# Designing a minibinder against an ester cyclase

The target is an ester cyclase from Chitinophagaceae.

Target sequence: MDTILEKNKAIVKRFNYEVIQGKNAQAFDEIVHAQFVNHSVPAGAGNAGKDGVLQFLQLMWQVFPDLNVTINMQIAEDDLVMTYKTFQGTHKGTYMGIEPTNKSVSFSTIDIIRLNDDQAIEHWSIRDNSALWQQLTQNK

Starting binder: DREYLYDLLADFIEERGLSDDEAERMLERLEELLERYGDVLYYFEDILEEVFERMVEQVREEN

Structure prediction before any mutation:
């Protein structure tokens, strides 16, 4: 009972530290289910699956090569894990038309992951891309 | 699939009253974004209007 919840939290922590922060492609492949669906991509939009998440991470790694993750809180119940986390990084790559500014940025997300057979299979997120955009374009 | 993004740009062009020349240049910029980001561009939907505003500024500076 509690062991399953702690195991699920650990899998999501591994994703954040080894995959998002550590850029570990093998860990990504092990943790993310082949049938993964990102519900935070607009309905009818392409690439809401496993490949889309990887492509998004690869973009973010080019933009913020030093991307760092701090987990602020995790809550687990049933097969779900909610993670409140803060990203930090230095703007070193082009981000949606904004050339590198070398600014240090900080932005937070809330992510909900459903696990199935020890793999992430569904994802919901609140991401504040507007806060990041404003940090990169502030005073311009 | 990508029709959604083109519809967003068309709405933006109409709402801002862009000229035909400006609209053509904006379309070229959207296609550059699509070539660079592909379908990952949808992950940035919440800032696309701000991106379009910046693109308009750049298009107008080229004139």
């Amino acid at each position: 009972m509690d062991t399953i919840l702690e195991k699920n939290k650990a899998i999501v922590k591994r994703f954040n530290y080894e995959v998002i922060q550590g850029k570990n492609a093998q860990a990504f492949d092990e943790i993310v289910h082949a049938q993964f669906v990102n519900h935070s991509v607009p309905a009818g939009a392409g690439n809401a699956g496993k490949d889309g998440v990887l492509q998004f991470l690869q973009l973010m790694w080019q933009v913020f090569p030093d991307l760092n993750v701090t987990i602020n809180m995790q809550i687990a119940e049933d097969d779900l894990v909610m993670t409140y986390k803060t990203f930090q990084g230095t703007h070193k790559g082009t981000y949606m038309g904004i050339e590198p500014t070398n600014k240090s940025v900080s932005f937070s997300t809330i992510d909900i992951i459903r696990l199935n057979d020890d793999q992430a299979i569904e994802h919901w997120s609140i991401r504040d891309n507007s806060a990041l955009w404003q940090q990169l374009t502030q005073n311009k | 699939d990508r029709e959604y993004l083109y519809d967003l740009l068309a709405d933006f062009i109409e709402e801002r009253g862009l000229s035909d020349d400006e609209a053509e240049r904006m379309l070229e910029r959207l296609e550059e974004l699509l070539e660079r980001y592909g379908d990952v561009l949808y992950y940035f939907e919440d800032i696309l209007e701000e991106v379009f505003e910046r693109m308009v500024e750049q298009v107008r500076e080229e004139n």

All structures here, and all verdicts on whether an edit helps, harms or leaves binding alone, are computed rather than measured.

## Step 1: Tyr42His/Glu50Gln

The binder's Tyr42 rests on target Ala45, and its Glu50 on target Trp133. What happens with Tyr42His/Glu50Gln?

Predicted binding is far weaker, and the binder has no reliable position on the target. Either the smaller ring or the lost charge could be responsible. The starting design remains the running best.

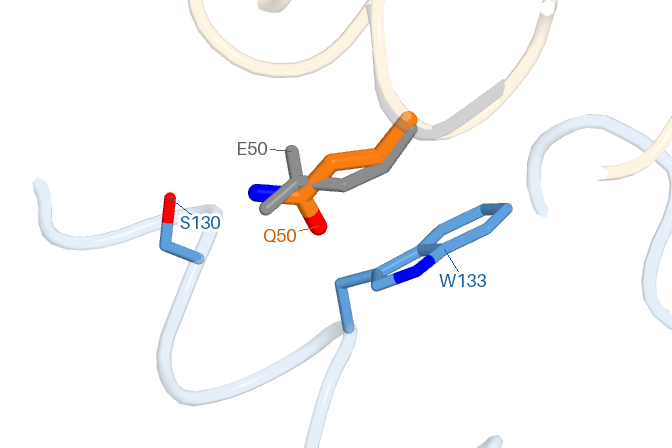
Glu50Gln overlaid on the earlier pose near target Ser130 and Trp133, with the old side chain gray, the new one orange and target residues blue. Here and below, any dashes link polar atoms that lie close in one sampled model; the text counts only contacts that most of the models share.

## Step 2: Glu32Lys

Glu32, in the binder's second helix, makes no lasting contact with the target. Does reversing its charge with Glu32Lys matter?

Predicted binding is essentially unchanged, and the edit is not kept. Lysine finds no steady partner either, which probably explains the indifference.

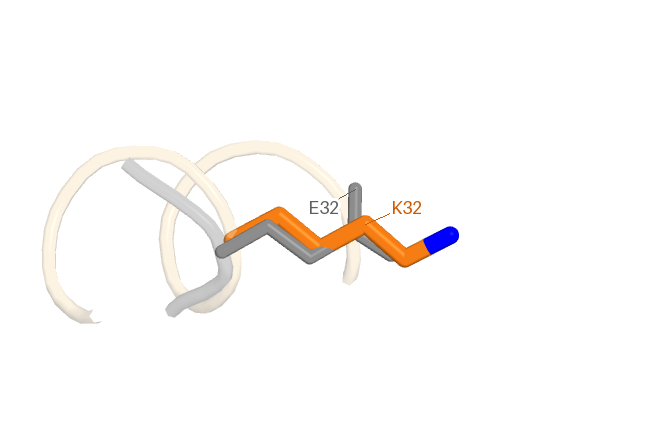
Glu32Lys, with no target residue near enough to draw.

## Step 3: Val40Asp/Phe44Leu

In the binder's third helix, Val40 touches target Gln55 and Phe56, while Phe44 lies against target Phe56, Leu59, Tyr95 and Met96. How does Val40Asp/Phe44Leu fare?

It comes out far behind in the prediction, with no dependable placement. Burying a charge and removing an aromatic ring could each be costly on this greasy surface.

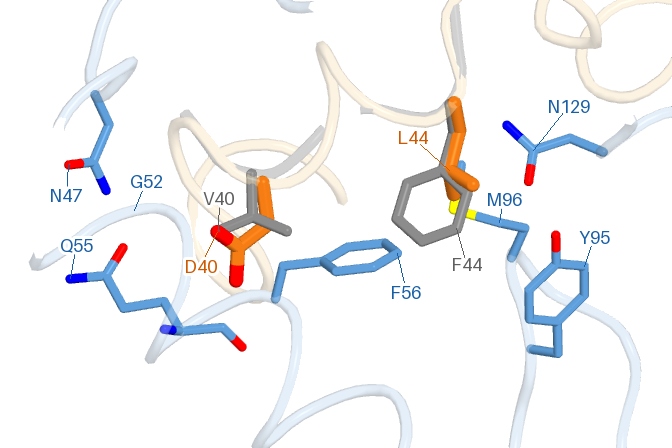
Val40Asp/Phe44Leu on the earlier pose, near target Gln55, Phe56, Tyr95 and Met96.

## Step 4: Phe44Tyr/Val51Ala

Binder Phe44 shares target Met96 with Val51, a fourth-helix residue that also touches target Trp133. What about Phe44Tyr/Val51Ala?

This variant is expected to be a stronger binder and becomes the running best. Tyr44 keeps target Phe56, Tyr95 and Met96 but leaves Leu59, and Ala51 retains only Trp133. Binder Leu33 now reaches target Met96, and binder Arg36 trades packing on target Thr94 for a hydrogen bond to its backbone. The pair may let the helices settle differently, though neither edit can be credited alone.

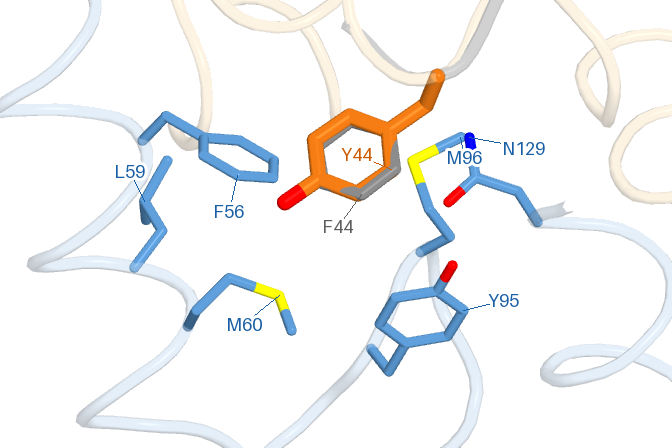
Phe44Tyr among target Phe56, Leu59, Tyr95 and Met96.

## Step 5: Leu33Ser/Asp46Leu

Binder Leu33 touches target Met96. Asp46, in a binder loop, hydrogen-bonds to target Asn129 but sits near the like charge of target Asp128. Is Leu33Ser/Asp46Leu a good trade?

It is predicted to diminish binding greatly, leaving no convincing complex. Any relief from repulsion is probably outweighed by losing the hydrogen bonds, the packing at position 33, or both.

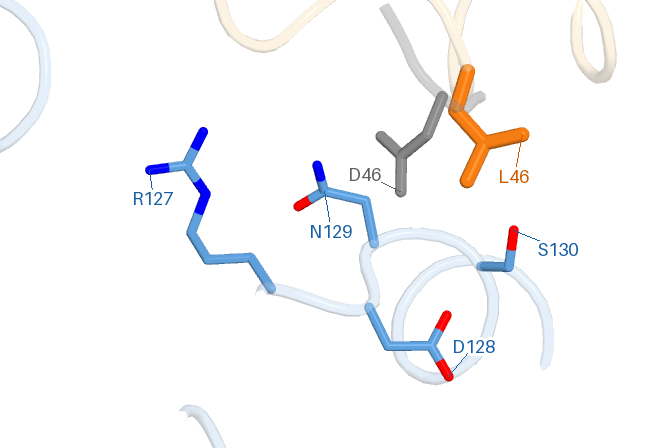
Asp46Leu on the earlier pose, beside target Asp128 and Asn129.

## Step 6: Tyr43Gln/Ala51Val

Binder Tyr43 lies against target Val41 and Phe56 and hydrogen-bonds to the backbone of Asn47. Binder Ala51 meets target Trp133. What follows from Tyr43Gln/Ala51Val?

Predicted binding is much weaker, and the arrangement becomes uncertain. Valine was accommodated at position 51 in the starting design, so the lost ring is the likelier cause.

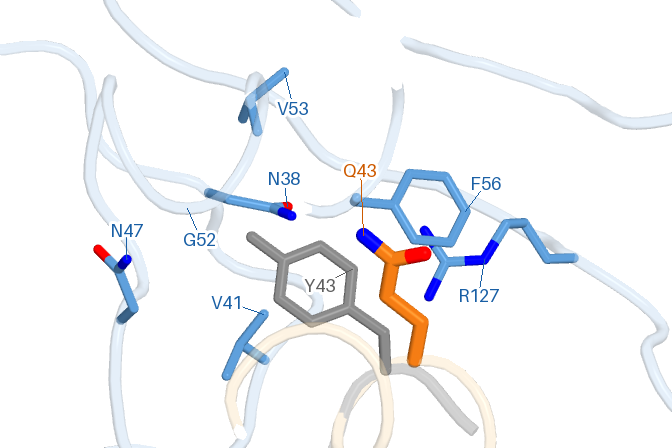
Tyr43Gln on the earlier pose, near target Val41, Asn47 and Phe56.

## Step 7: Leu48Ala/Glu50Gln

Binder Leu48 only grazes target Met96, while Glu50 leans on target Trp133. How does the fourth helix take Leu48Ala/Glu50Gln?

The variant falls far behind in the prediction and finds no clear seat. Leucine may support the binder's own fold, or glutamate's charge may matter, as step 1 also allows.

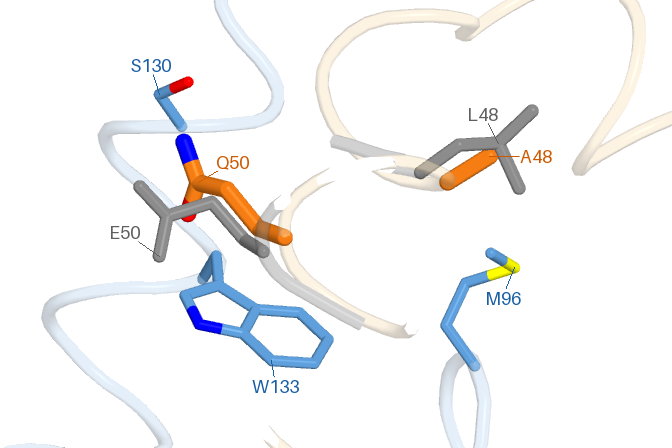
Leu48Ala/Glu50Gln on the earlier pose, with target Met96 and Trp133.

## Step 8: Asp39Gly/Leu48Met

Asp39, early in the binder's third helix, touches target Gly46, and Leu48 brushes target Met96. What does Asp39Gly/Leu48Met do?

A far weaker binder is expected, with no trustworthy placement. These modest contacts do not explain so large a change.

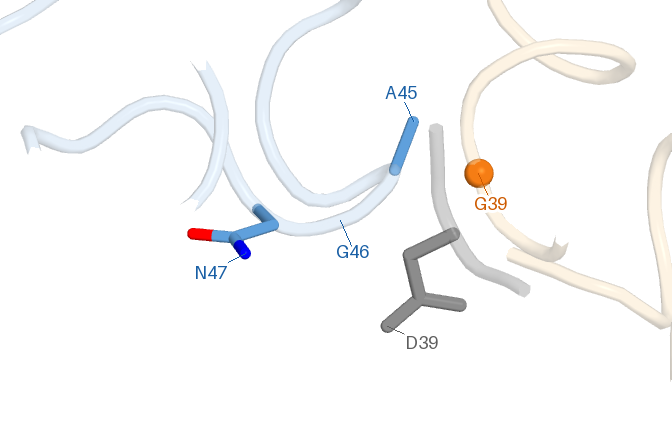
Asp39Gly on the earlier pose, beside target Ala45, Gly46 and Asn47.

## Step 9: Arg36His/Glu50Lys

Binder Arg36 hydrogen-bonds to the backbone of target Thr94, and binder Glu50 contacts target Trp133. Where does Arg36His/Glu50Lys land?

It lands well behind in the prediction, without a settled complex. Histidine may be too short for the bond, and the charge reversal may disturb the fourth helix.

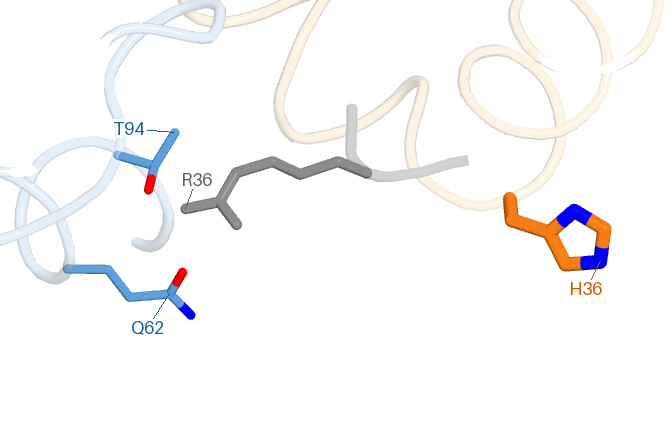
Arg36His on the earlier pose, near target Gln62 and Thr94.

## Step 10: Tyr44Arg/Glu45Leu

Binder Tyr44 nestles against target Phe56, Tyr95 and Met96, while its neighbor Glu45 skims target Pro42. What comes of Tyr44Arg/Glu45Leu?

The pair is predicted to diminish binding sharply, and no clear interface emerges. Arginine's charge probably suits this hydrophobic patch poorly, although leucine may contribute.

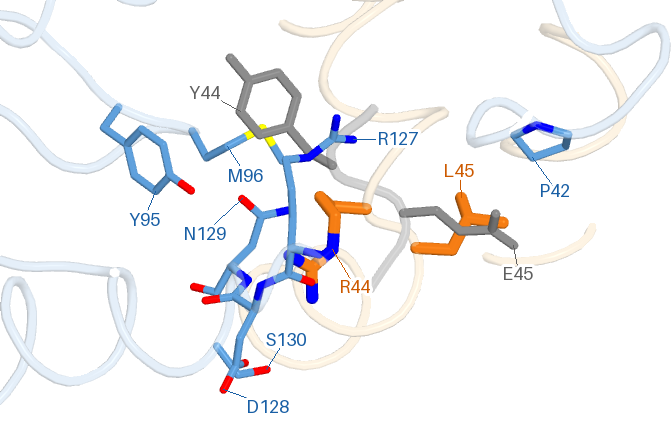
Tyr44Arg/Glu45Leu on the earlier pose, with target Pro42, Tyr95 and Met96.

## Step 11: Tyr42Arg

Binder Tyr42 covers Pro42 and Ala45 in a target loop. What is the effect of Tyr42Arg alone?

Predicted binding is far weaker, with the binder's position unresolved. A flat ring often sits well against proline, and a flexible, charged chain is apparently a poor substitute.

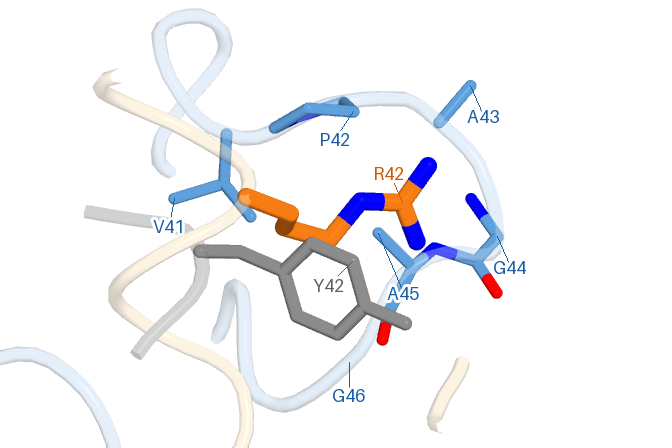
Tyr42Arg on the earlier pose, beside target Pro42 and Ala45.

## Step 12: Val40Tyr

Binder Val40 touches Gln55, Phe56 and Leu59 on a target helix. How does the bulkier Val40Tyr compare?

It is predicted to boost binding and joins the running best. Tyr40 keeps target Phe56, exchanges Gln55 and Leu59 for Val41, Asn47 and Gly52, and hydrogen-bonds to target Asn38. The ring seems to bridge the target's helix and loop, carrying its hydroxyl to a polar partner.

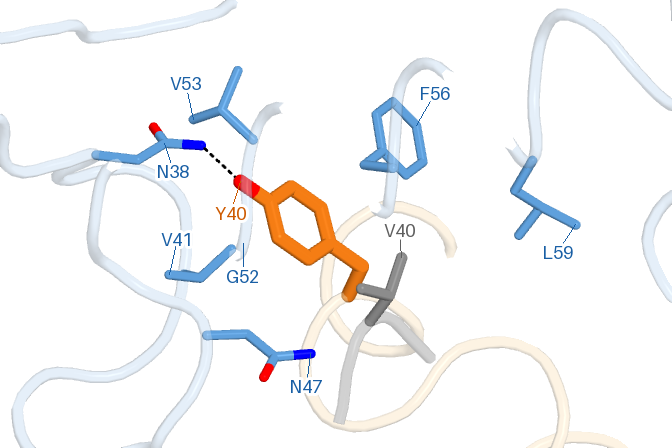
Val40Tyr among target Asn38, Val41, Gly52 and Phe56.

## Step 13: Tyr43Gln/Tyr44Phe

Binder Tyr43 now hydrogen-bonds to target Asn38 and touches Ser40, Val41, Phe56 and Arg127. Binder Tyr44 meets target Phe56, Tyr95, Met96 and Asn129. What should we expect of Tyr43Gln/Tyr44Phe?

It is expected to be a much weaker binder, lacking a definite pose. Phenylalanine served at position 44 originally, so suspicion again falls on glutamine.

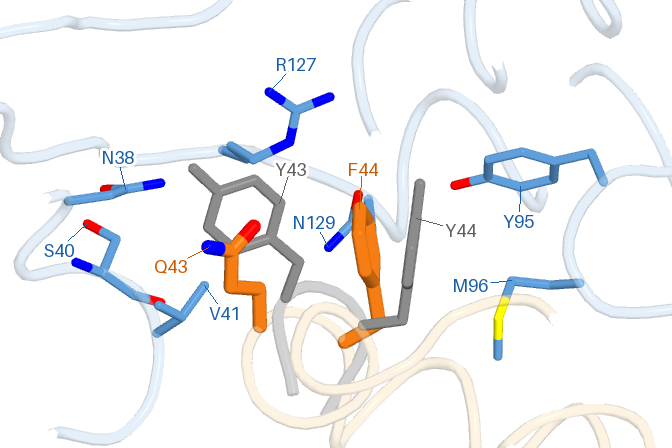
Tyr43Gln/Tyr44Phe on the earlier pose, near target Asn38, Tyr95, Met96 and Arg127.

## Step 14: Arg36Lys/Tyr43Phe

Binder Arg36 contacts target Leu59 and Thr94, and Tyr43 bonds to target Asn38. What if Arg36Lys/Tyr43Phe replaces each with a close relative?

The variant comes out far behind in the prediction, though it still docks. Lys36 keeps target Leu59 and the bond to Thr94's backbone, but stops packing against Thr94. Phe43 loses target Val41 and the Asn38 bond. The missing hydroxyl is a plausible cause, but lysine may share the blame.

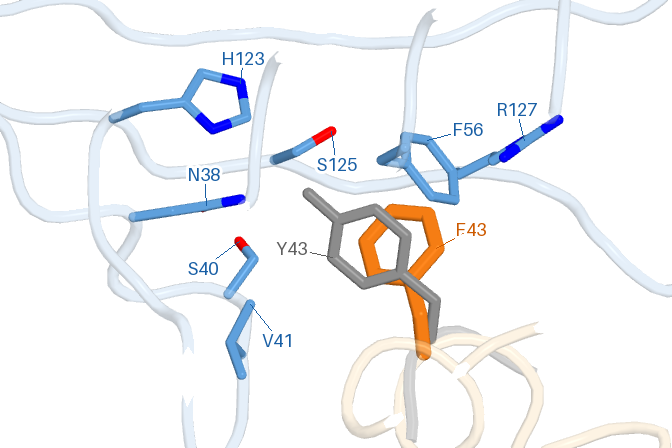
Tyr43Phe with target Asn38, Ser40, Phe56 and Arg127.

## Step 15: Asp39Glu/Tyr43Ile

Binder Asp39 touches target Ala45 and Asn47 and bonds to Gly46's backbone, while binder Tyr43 spans target Asn38, Phe56 and Arg127. Does Asp39Glu/Tyr43Ile help or hurt?

Predicted binding is much weaker. Glu39 hydrogen-bonds to target Asn47, but Ile43 loses target Asn38, Ser40 and Val41, and binder Tyr40 also loses its Asn38 bond. Isoleucine probably cannot fill tyrosine's space.

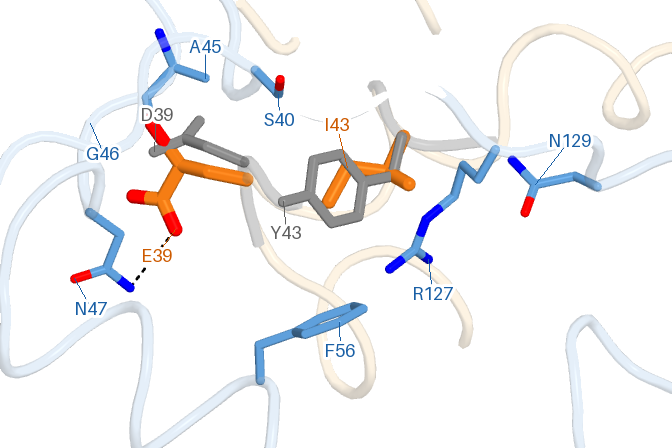
Asp39Glu/Tyr43Ile near target Gly46, Asn47, Phe56 and Arg127.

## Step 16: Leu33Val/Asp46Glu

Binder Leu33 rests on target Met96, and Asp46 bonds to the side chain and backbone of target Asn129. What happens when Leu33Val/Asp46Glu changes their lengths while keeping their chemistry?

This is predicted to diminish binding severely, with no credible docking. Reach may matter here, since valine could fall short and glutamate could overshoot.

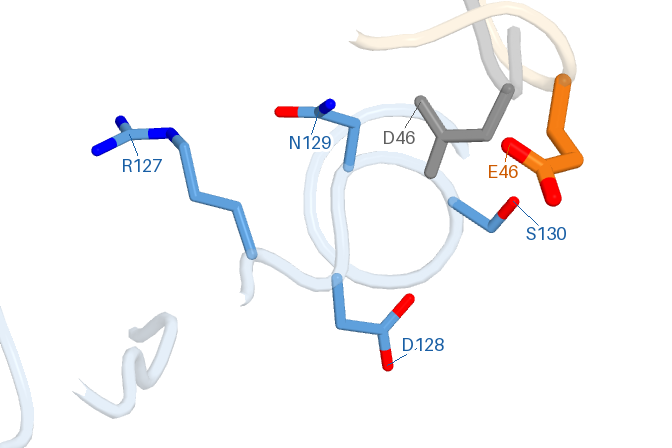
Asp46Glu on the earlier pose, beside target Asp128 and Asn129.

## Step 17: Tyr43Gln

Binder Tyr43 bonds to target Asn38 amid Ser40, Val41, Phe56 and Arg127. What does Tyr43Gln do by itself?

It falls far behind in the prediction, with no secure placement, so this edit could account for steps 6 and 13. Glutamine can form hydrogen bonds but presumably lacks the ring's reach and packing surface.

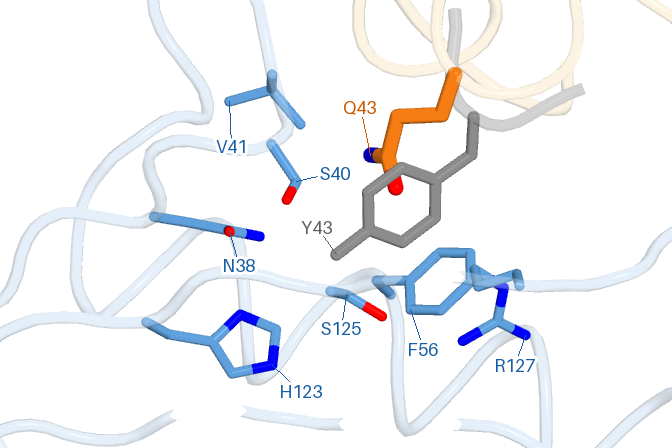
Tyr43Gln on the earlier pose, among target Asn38, Ser40, Phe56 and Arg127.

## Step 18: Tyr40His/Leu41Tyr

Binder Tyr40 bonds to target Asn38 beside Val41 and Phe56, and binder Leu41 touches target Met96. How does Tyr40His/Leu41Tyr perform?

A far weaker binder is expected. His40 leaves target Asn38 and Val41, bonding to Asn47 and Gln55 instead, while Tyr41 makes no lasting contact. The new hydrogen bonds apparently cannot repay what is lost.

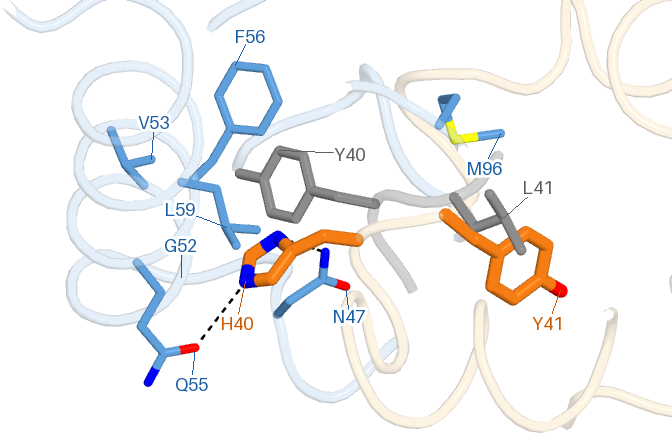
Tyr40His/Leu41Tyr with target Asn47, Gln55, Phe56 and Met96.

## Step 19: Asp39Gly/Arg54His

Binder Asp39 lies along target Ala45, Gly46 and Asn47, and Arg54, in the fourth helix, rests on target Ile98 and Trp133. What does Asp39Gly/Arg54His bring?

It comes out ahead in the prediction, and both edits are kept. Gly39 only brushes the target loop, His54 keeps arginine's partners, and binder Tyr43 gains target Ser125. Glycine may ease crowding, or histidine's ring may suit the tryptophan. Asp39Gly also appeared in step 8, so its companion edit or its surroundings probably made the difference.

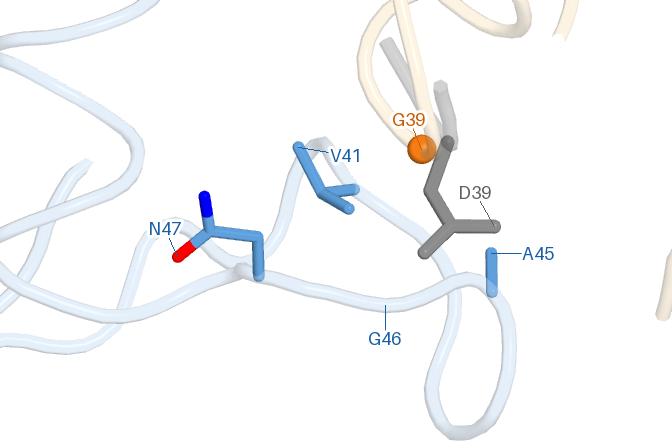
Asp39Gly beside target Val41, Ala45, Gly46 and Asn47.

## What the target wants

The best design overall carries Asp39Gly/Val40Tyr/Phe44Tyr/Val51Ala/Arg54His. Its predicted binding is far stronger than the starting design's, and its interface is modeled with confidence.

Final binder: DREYLYDLLADFIEERGLSDDEAERMLERLEELLERYGGYLYYYEDILEEAFEHMVEQVREEN

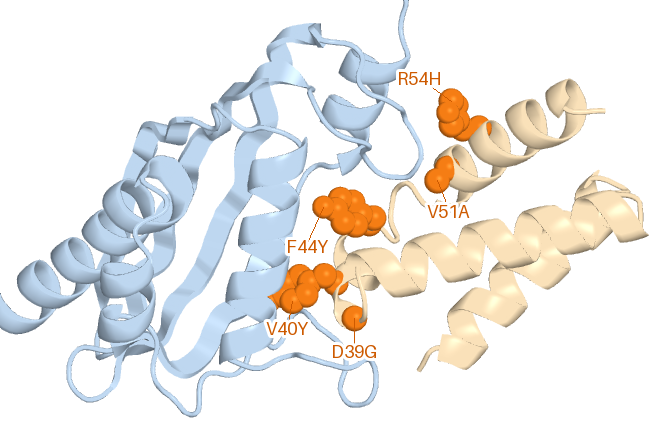
The final complex, with the target pale blue, the binder pale orange and side chains that differ from the start as orange spheres.

The predictions favor an aromatic third helix. Binder Tyr40 and Tyr43 combine packing on target Phe56 with hydrogen bonds to Asn38, while binder Tyr42 covers target Pro42 and Ala45. Single edits support tyrosine at each of these positions. Binder position 44 accommodates phenylalanine or tyrosine against target Phe56, Tyr95 and Met96.

Around this center, the evidence comes from paired edits and modeled contacts. It favors hydrophobic binder residues Leu33, Tyr37, Leu41 and Ile47 around target Met96, a long Arg36 reaching target Thr94, and a short Asp46 bonding to target Asn129. Binder Ile47, Glu50, Ala51 and His54 gather around target Trp133.

The predictions argue against removing the central rings or putting charges on the hydrophobic patch. They also urge caution in replacing binder Leu48 or Glu50, and in assuming that a chemically similar residue will preserve a contact.